Researcher: A tryptophan sits on a strand at the binding site of our target, a MerR-like DNA binding protein from Micromonosporaceae.

The target sequence is: MITNPVTGEEWGTAFEIAAALGADITPKMIRNWATRDGLPAARLTGPGRGAVYYPLPAAEEIEQRKRSSRRGRPRTVRAA

The starting minibinder is: SERERRRREAIRIVELMAAALRRKSGASPEKVEAVRQQLIEQVESFGTTALRALLMIFYDAVQEHVPSVPAAKVKEILLEVAREVQ

This is the structural model for those sequences.
Amino acid sequence: MITNPVTGEEWGTAFEIAAALGADITPKMIRNWATRDGLPAARLTGPGRGAVYYPLPAAEEIEQRKRSSRRGRPRTVRAA
Amino acid sequence: SERERRRREAIRIVELMAAALRRKSGASPEKVEAVRQQLIEQVESFGTTALRALLMIFYDAVQEHVPSVPAAKVKEILLEVAREVQ
Repeated sequence: MITNPVTGEEWGTAFEIAAALGADITPKMIRNWATRDGLPAARLTGPGRGAVYYPLPAAEEIEQRKRSSRRGRPRTVRAA
Repeated sequence: SERERRRREAIRIVELMAAALRRKSGASPEKVEAVRQQLIEQVESFGTTALRALLMIFYDAVQEHVPSVPAAKVKEILLEVAREVQ
């Protein structure tokens, strides 16, 4: 994880972001969010030279939006 | 096109960043150009247009090409550019 020195945002690779969000979030999902959901991406020359980094707070917002929309999974909010 | 409009705006932001770096640092023209070219490549080759991504890439590029520029100066430059593009 790398901190944006201007905004204070934590940025990570798709693997790091997926690990931070939870076991059900994969690096492939993070890359898809960049393509489909407007998750910002930056190719940096730091650790992992040429690796693509994504902002954790924006990924969190997208994840929360997707849970609220119930697009990915059936929901039985009150299973009884 | 909206994609082309965002691309042109991103390039304008990169030019502002390069101009501010030139004005506010002692960096040689060659080093400023190296930073500018690295950002242009991100916009042109990877479609990078988000301001927060350009801020990250600029900071990274300056540390690589012009390590003599203090981090506080880089932040000052980026804050100036961010205000200007709002």

Modeller: Every structure and binding effect here is computed, not measured. Mutations are always in the binder, and the residues they contact are the target's. Each design is built on and compared with the incumbent, the best so far.

Researcher: Gln38 grazes target Thr45, while Asp60 hydrogen-bonds to it and touches Leu44. Is serine in place of both harmful or helpful to the complex?

Modeller: Harmful, by prediction. No reliable pose emerges, but serine may be too short for the aspartate's bonds.

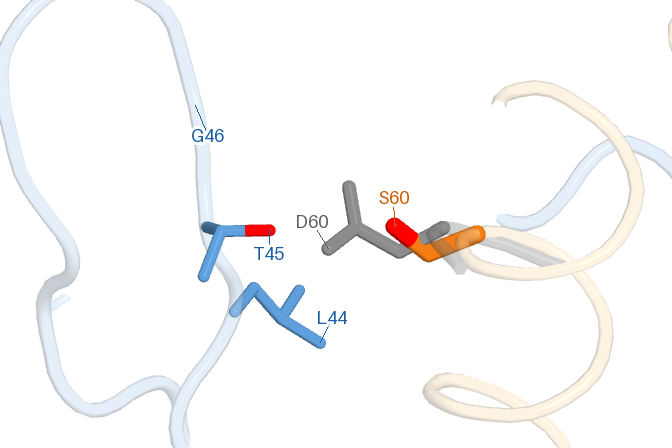
Serine (orange) in place of Asp60 (gray), with target Leu44, Thr45 and Gly46 in blue. Each close-up shows one of several predicted models, with close polar atoms joined by dashes; the text goes by what most predictions agree on, which may be fewer bonds.

Researcher: Arg52 salt-bridges target Glu9 and touches Trp11 and Pro40; Glu64 hydrogen-bonds to Thr45. Does leucine in place of Arg52, with lysine in place of Glu64, strengthen the hold?

Modeller: No, predicted binding weakens. The binder's placement is too uncertain to say why.

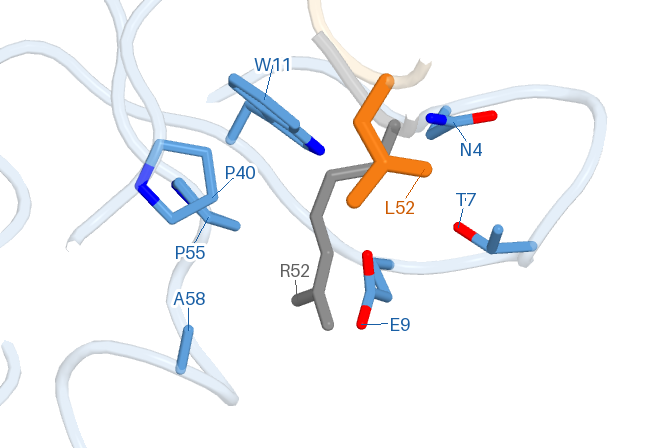
Leucine in place of Arg52, near target Glu9, Trp11 and Pro40.

Researcher: Ala50 rests on target Pro40; Ala53 brushes Trp11, Ala41 and Ala42. How's binding affected by glycine in place of Ala50 and isoleucine in place of Ala53?

Modeller: Very negatively, as modelled, with no dependable pose. Glycine may loosen the binder's loop, or isoleucine may crowd the interface.

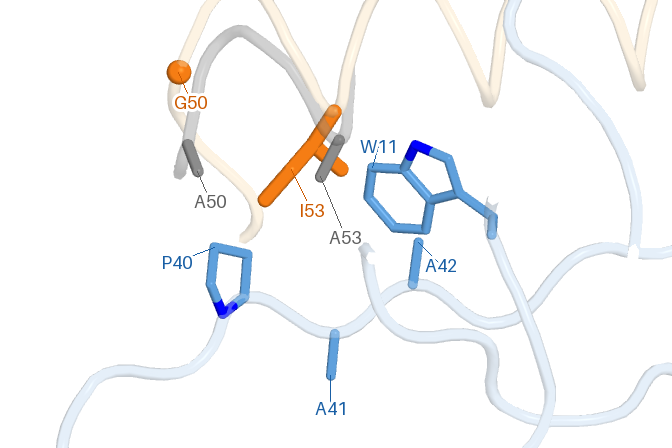
Glycine in place of Ala50 and isoleucine in place of Ala53, near target Trp11 and Pro40.

Researcher: Leu55 touches target Val6; Met56 lies against Ile2, Asn4, Trp11 and Leu44. Are asparagine in place of Leu55 and histidine in place of Met56 harmful or helpful?

Modeller: Very harmful, computationally. The arrangement is unresolved, though histidine probably suits that largely nonpolar patch poorly.

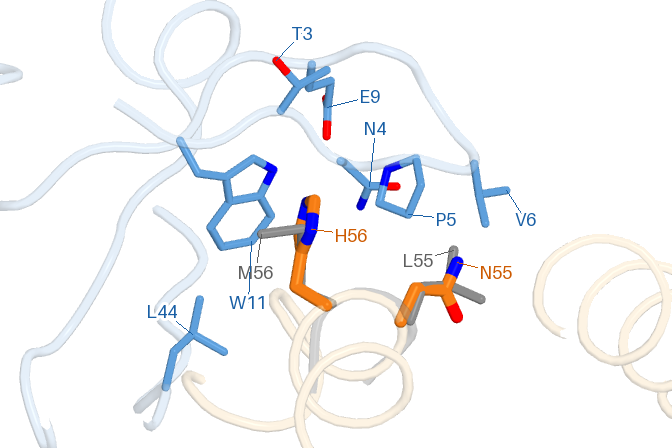
Asparagine in place of Leu55 and histidine in place of Met56, overlaid on the earlier pose near target Val6 and Trp11.

Researcher: Arg52 pairs with target Glu9, and Ile57 touches Ala42. Do tyrosine in place of Arg52 and tryptophan in place of Ile57 strengthen binding?

Modeller: No, it is expected to be far weaker. Without a trustworthy pose, crowding by the rings is only a guess.

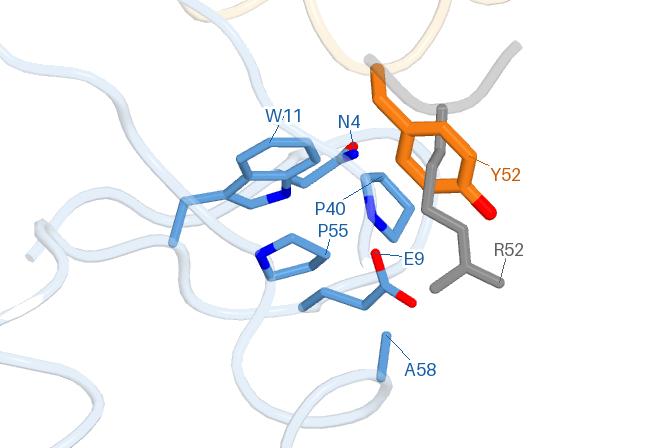
Tyrosine in place of Arg52, near target Glu9, Trp11 and Pro40.

Researcher: Arg52 still has its salt bridge, and Tyr59 leans on target Pro5. How's binding affected by serine in place of Arg52 and alanine in place of Tyr59?

Modeller: Positively, in the prediction, making this the incumbent. Ser52 touches Trp11, Ala59 hardly reaches Pro5, and both the bridge and binder Glu64's bond to Thr45 disappear. These contacts don't explain the gain.

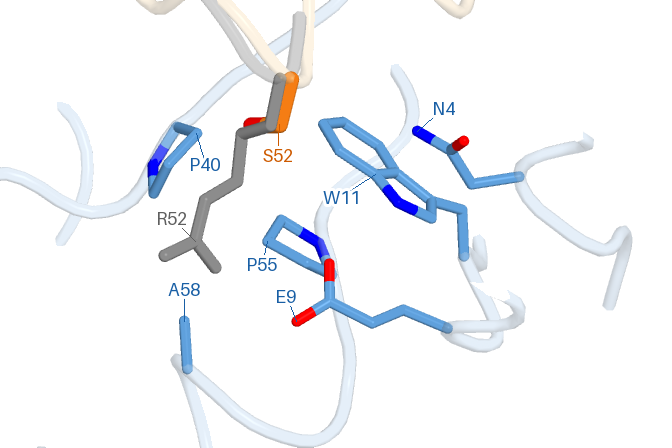
Serine in place of Arg52, near target Asn4, Glu9 and Trp11.

Researcher: Leu55 sits against target Val6. Is glutamine in place of Leu55 harmful or helpful?

Modeller: Helpful, as computed, and it carries forward. Gln55 keeps the Val6 contact and hydrogen-bonds to target Asn4, while binder Ala53 settles against Trp11. Glutamine probably fits because its stem packs while its amide reaches a polar partner.

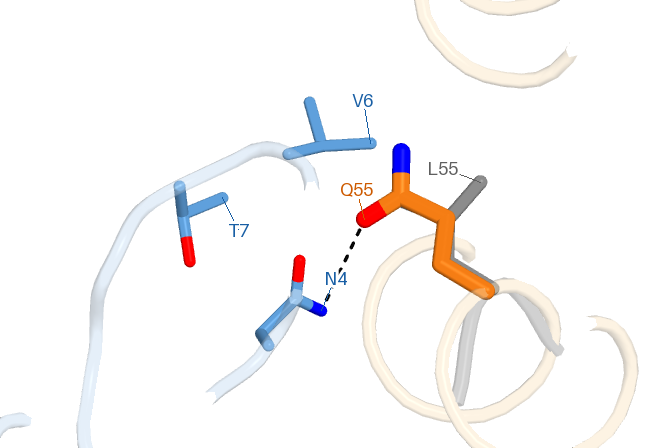
Glutamine in place of Leu55, near target Asn4, Val6 and Thr7.

Researcher: Gln42 touches target Arg43 and hydrogen-bonds to its backbone; Ala53 meets Trp11. Do glutamate in place of Gln42 and valine in place of Ala53 tighten the hold?

Modeller: No, modelled binding weakens. Glu42 trades the backbone bond for a salt bridge to Arg43, and Val53 meets Pro40, Ala41 and Ala42 instead of Trp11. Binder Ala50, Ser52 and Ile57 lose contacts, suggesting poorer seating.

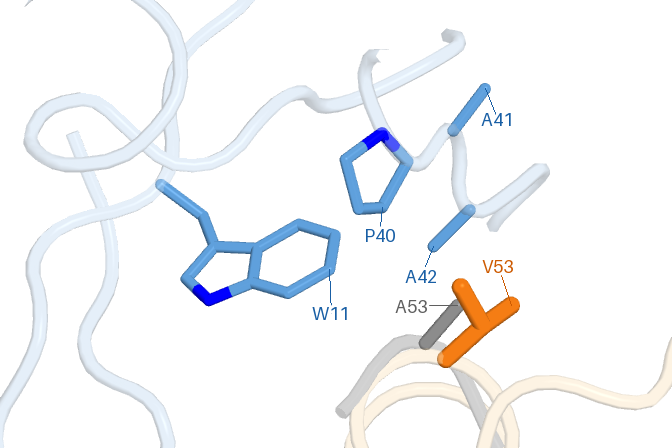
Valine in place of Ala53, near target Trp11, Pro40 and Ala42.

Researcher: Ser52 touches target Trp11, its backbone bonding to Asn4, and Leu78 contacts Val6. How's binding affected by isoleucine in place of both?

Modeller: The predicted loss is large. Ile52 keeps Trp11, Ile78 moves to Pro5, and binder positions 52 and 55 both lose their bonds to Asn4, a plausible cause.

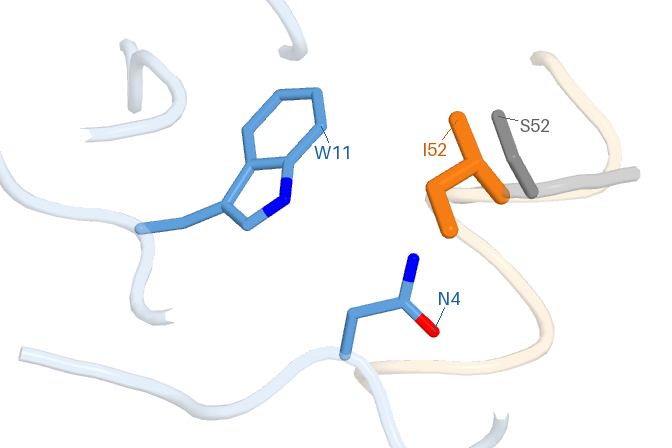
Isoleucine in place of Ser52, near target Asn4 and Trp11, with the old binder overlaid on the new pose.

Researcher: Ala50 touches target Pro40; Asp60 contacts Leu44 and bonds to the Thr45 and Gly46 backbone. Are isoleucine in place of Ala50 and tyrosine in place of Asp60 harmful or helpful?

Modeller: Very harmful, by prediction. Ile50 retains Pro40, and Tyr60 lies against Ile2 and Leu44. New contacts here and elsewhere apparently cannot replace the aspartate's hydrogen bonds.

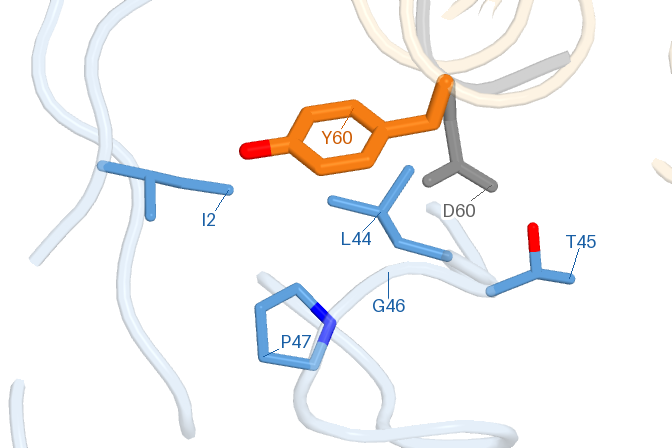
Tyrosine in place of Asp60, near target Ile2, Leu44 and Thr45.

Researcher: Phe46 covers target Ala41, Arg43 and Val52; Ile57 touches Ala42. Do glutamate in place of Phe46 and valine in place of Ile57 strengthen binding?

Modeller: Yes, predicted binding strengthens, giving a new incumbent. Glu46 salt-bridges Arg43, and Val57 keeps Ala42. Charge pairing may explain it, though neither mutation appears alone.

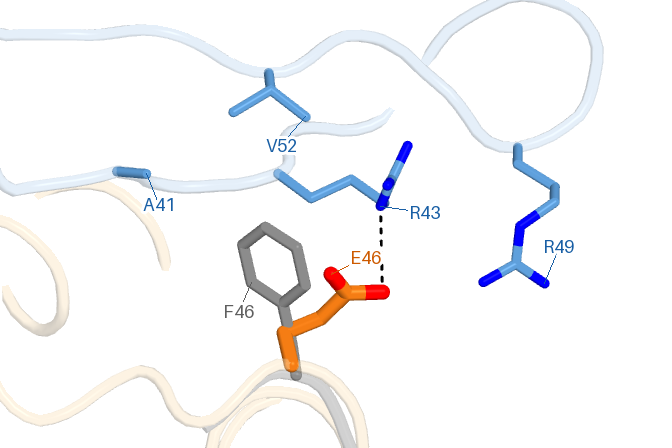
Glutamate in place of Phe46, near target Ala41, Arg43 and Arg49.

Researcher: Met56 spans target Ile2, Thr3, Asn4, Trp11 and Leu44; Lys75 skims Pro5. How's binding affected by isoleucine in place of both?

Modeller: Very negatively, as computed. Ile75 rests on Pro5, but Ile56 loses Ile2 and Thr3, probably because it lacks methionine's flexible reach.

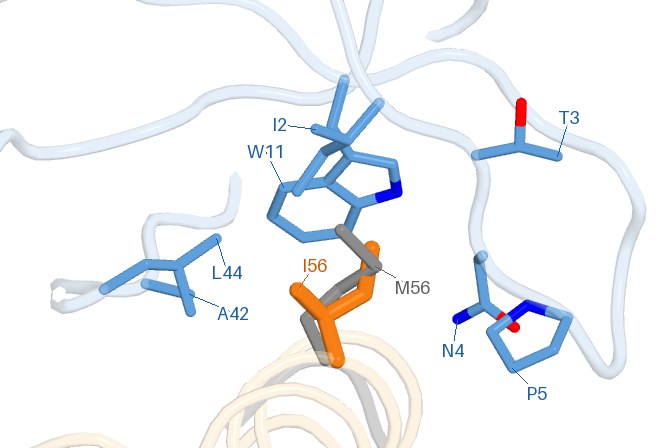
Isoleucine in place of Met56, near target Ile2, Trp11 and Leu44.

Researcher: Ala53 touches target Trp11, within Met56's patch. Are leucine in place of Ala53 and valine in place of Met56 harmful or helpful?

Modeller: Very harmful, in the model. Leu53 adds Ala42, but Val56 misses Ile2 and Thr3, and binder Glu46 loses its bridge. Both added bulk and lost reach may contribute.

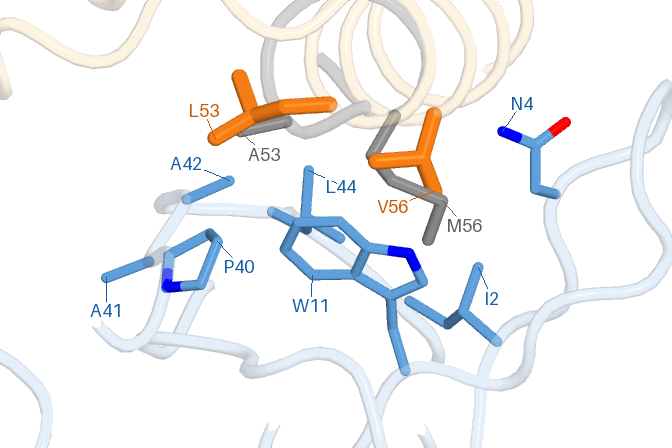
Leucine in place of Ala53 and valine in place of Met56, near target Trp11, Ala42 and Leu44.

Researcher: Ser52 and Gln55 bond to target Asn4, touching Trp11 and Val6 respectively. Do glycine in place of Ser52 and isoleucine in place of Gln55 strengthen the hold?

Modeller: No, expected binding falls sharply. Gly52 only brushes Asn4 and Trp11, while Ile55 meets Pro5 and Val6. Losing the Asn4 bonds probably matters.

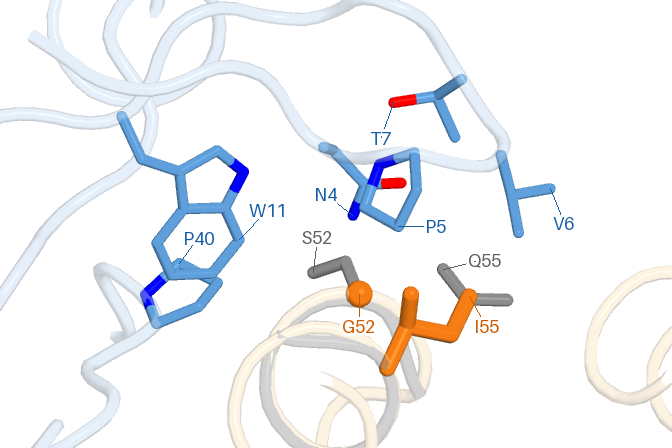
Glycine in place of Ser52 and isoleucine in place of Gln55, near target Asn4, Val6 and Trp11.

Researcher: Ala53 contacts target Trp11, and Val57 contacts Ala42. How's binding affected by leucine in place of Ala53 and isoleucine in place of Val57?

Modeller: Very negatively, by prediction. Leu53 touches Trp11 and Ala42, Ile57 moves to Leu44, and the binder shifts, breaking its bridge to Arg43. Earlier incumbents accommodate Ile57, so leucine's bulk is the likelier cause.

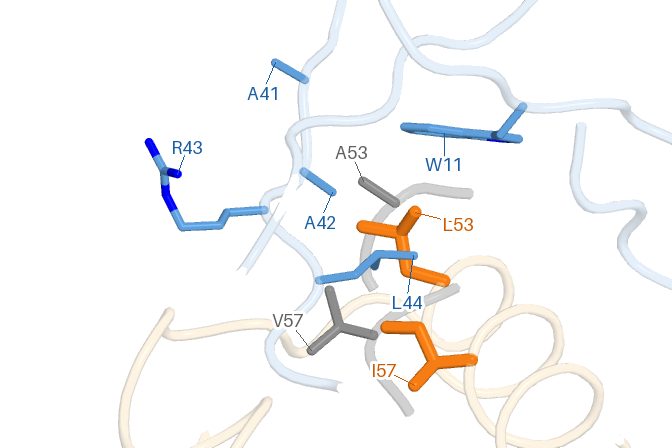
Leucine in place of Ala53 and isoleucine in place of Val57, near target Trp11, Ala42 and Leu44.

Researcher: Asp60 touches target Leu44 and bonds to Thr45; Lys75 grazes Pro5. Are tyrosine in place of Asp60 and methionine in place of Lys75 harmful or helpful?

Modeller: Very harmful, as modelled. Met75 scarcely reaches Pro5, and Tyr60 contacts Leu44 and Gly46 without hydrogen bonding, again suggesting the aspartate's bonds matter.

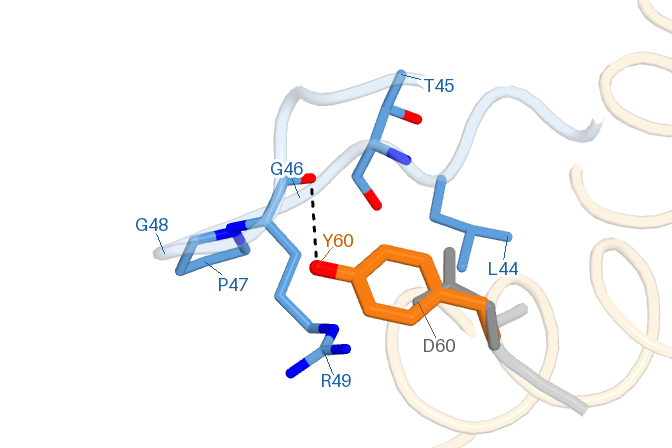
Tyrosine in place of Asp60, near target Leu44, Thr45 and Gly46.

Researcher: Gln55 bonds to target Asn4 and touches Val6. Does leucine in place of Gln55 strengthen binding?

Modeller: No, predicted binding is far weaker. Leucine keeps Val6, but its side chain cannot hydrogen-bond to Asn4, and other contacts rearrange. This lone reversal supports a role for glutamine's amide.

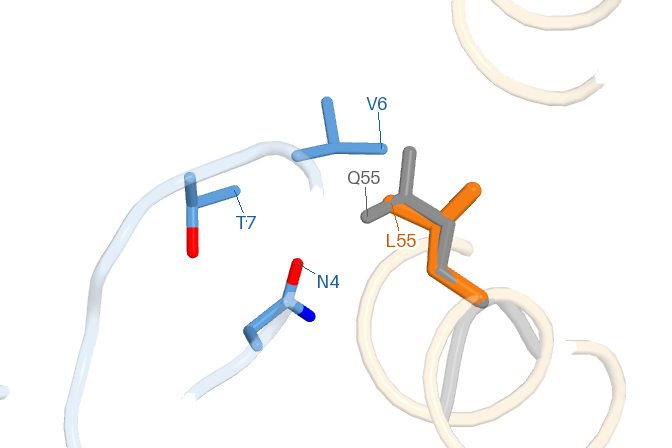
Leucine in place of Gln55, near target Asn4, Val6 and Thr7.

Researcher: Which design ranks best overall?

Modeller: The one carrying Glu46, Ser52, Gln55, Val57 and Ala59, predicted to bind far better than the start, with a confidently modelled interface: SERERRRREAIRIVELMAAALRRKSGASPEKVEAVRQQLIEQVESEGTTALSALQMVFADAVQEHVPSVPAAKVKEILLEVAREVQ

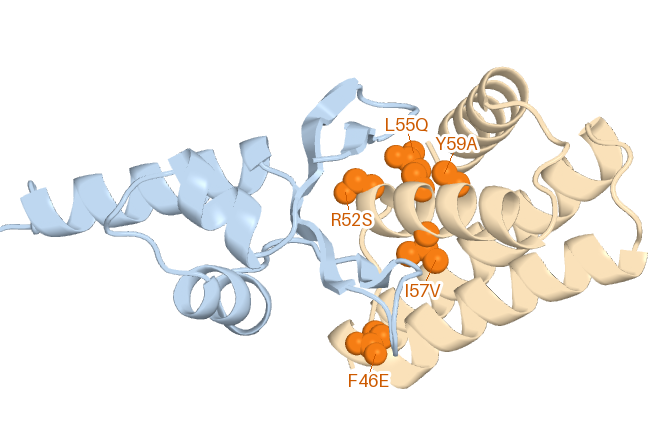
The final complex, target pale blue and binder pale orange, with side chains differing from the start as orange spheres.

Researcher: What does this target want from a binder?

Modeller: The predictions favor a helix with long, flexible Met56 reaching across target Ile2, Trp11 and Leu44. Polar anchors flank it: binder Gln55 and the Ser52 backbone bond to target Asn4, and binder Asp60 to target Thr45. From the neighboring helix, Gln42 and Glu46 hold target Arg43 by its backbone and its charge. Binder Ala50, Ala53, Val57 and Leu78 supply nonpolar packing.

They disfavor anything bulkier than alanine at binder position 53, short branched residues at 56, and replacements that give up hydrogen bonds at 55 or 60. Only position 55 is varied alone, so the other preferences are inferred from paired mutations.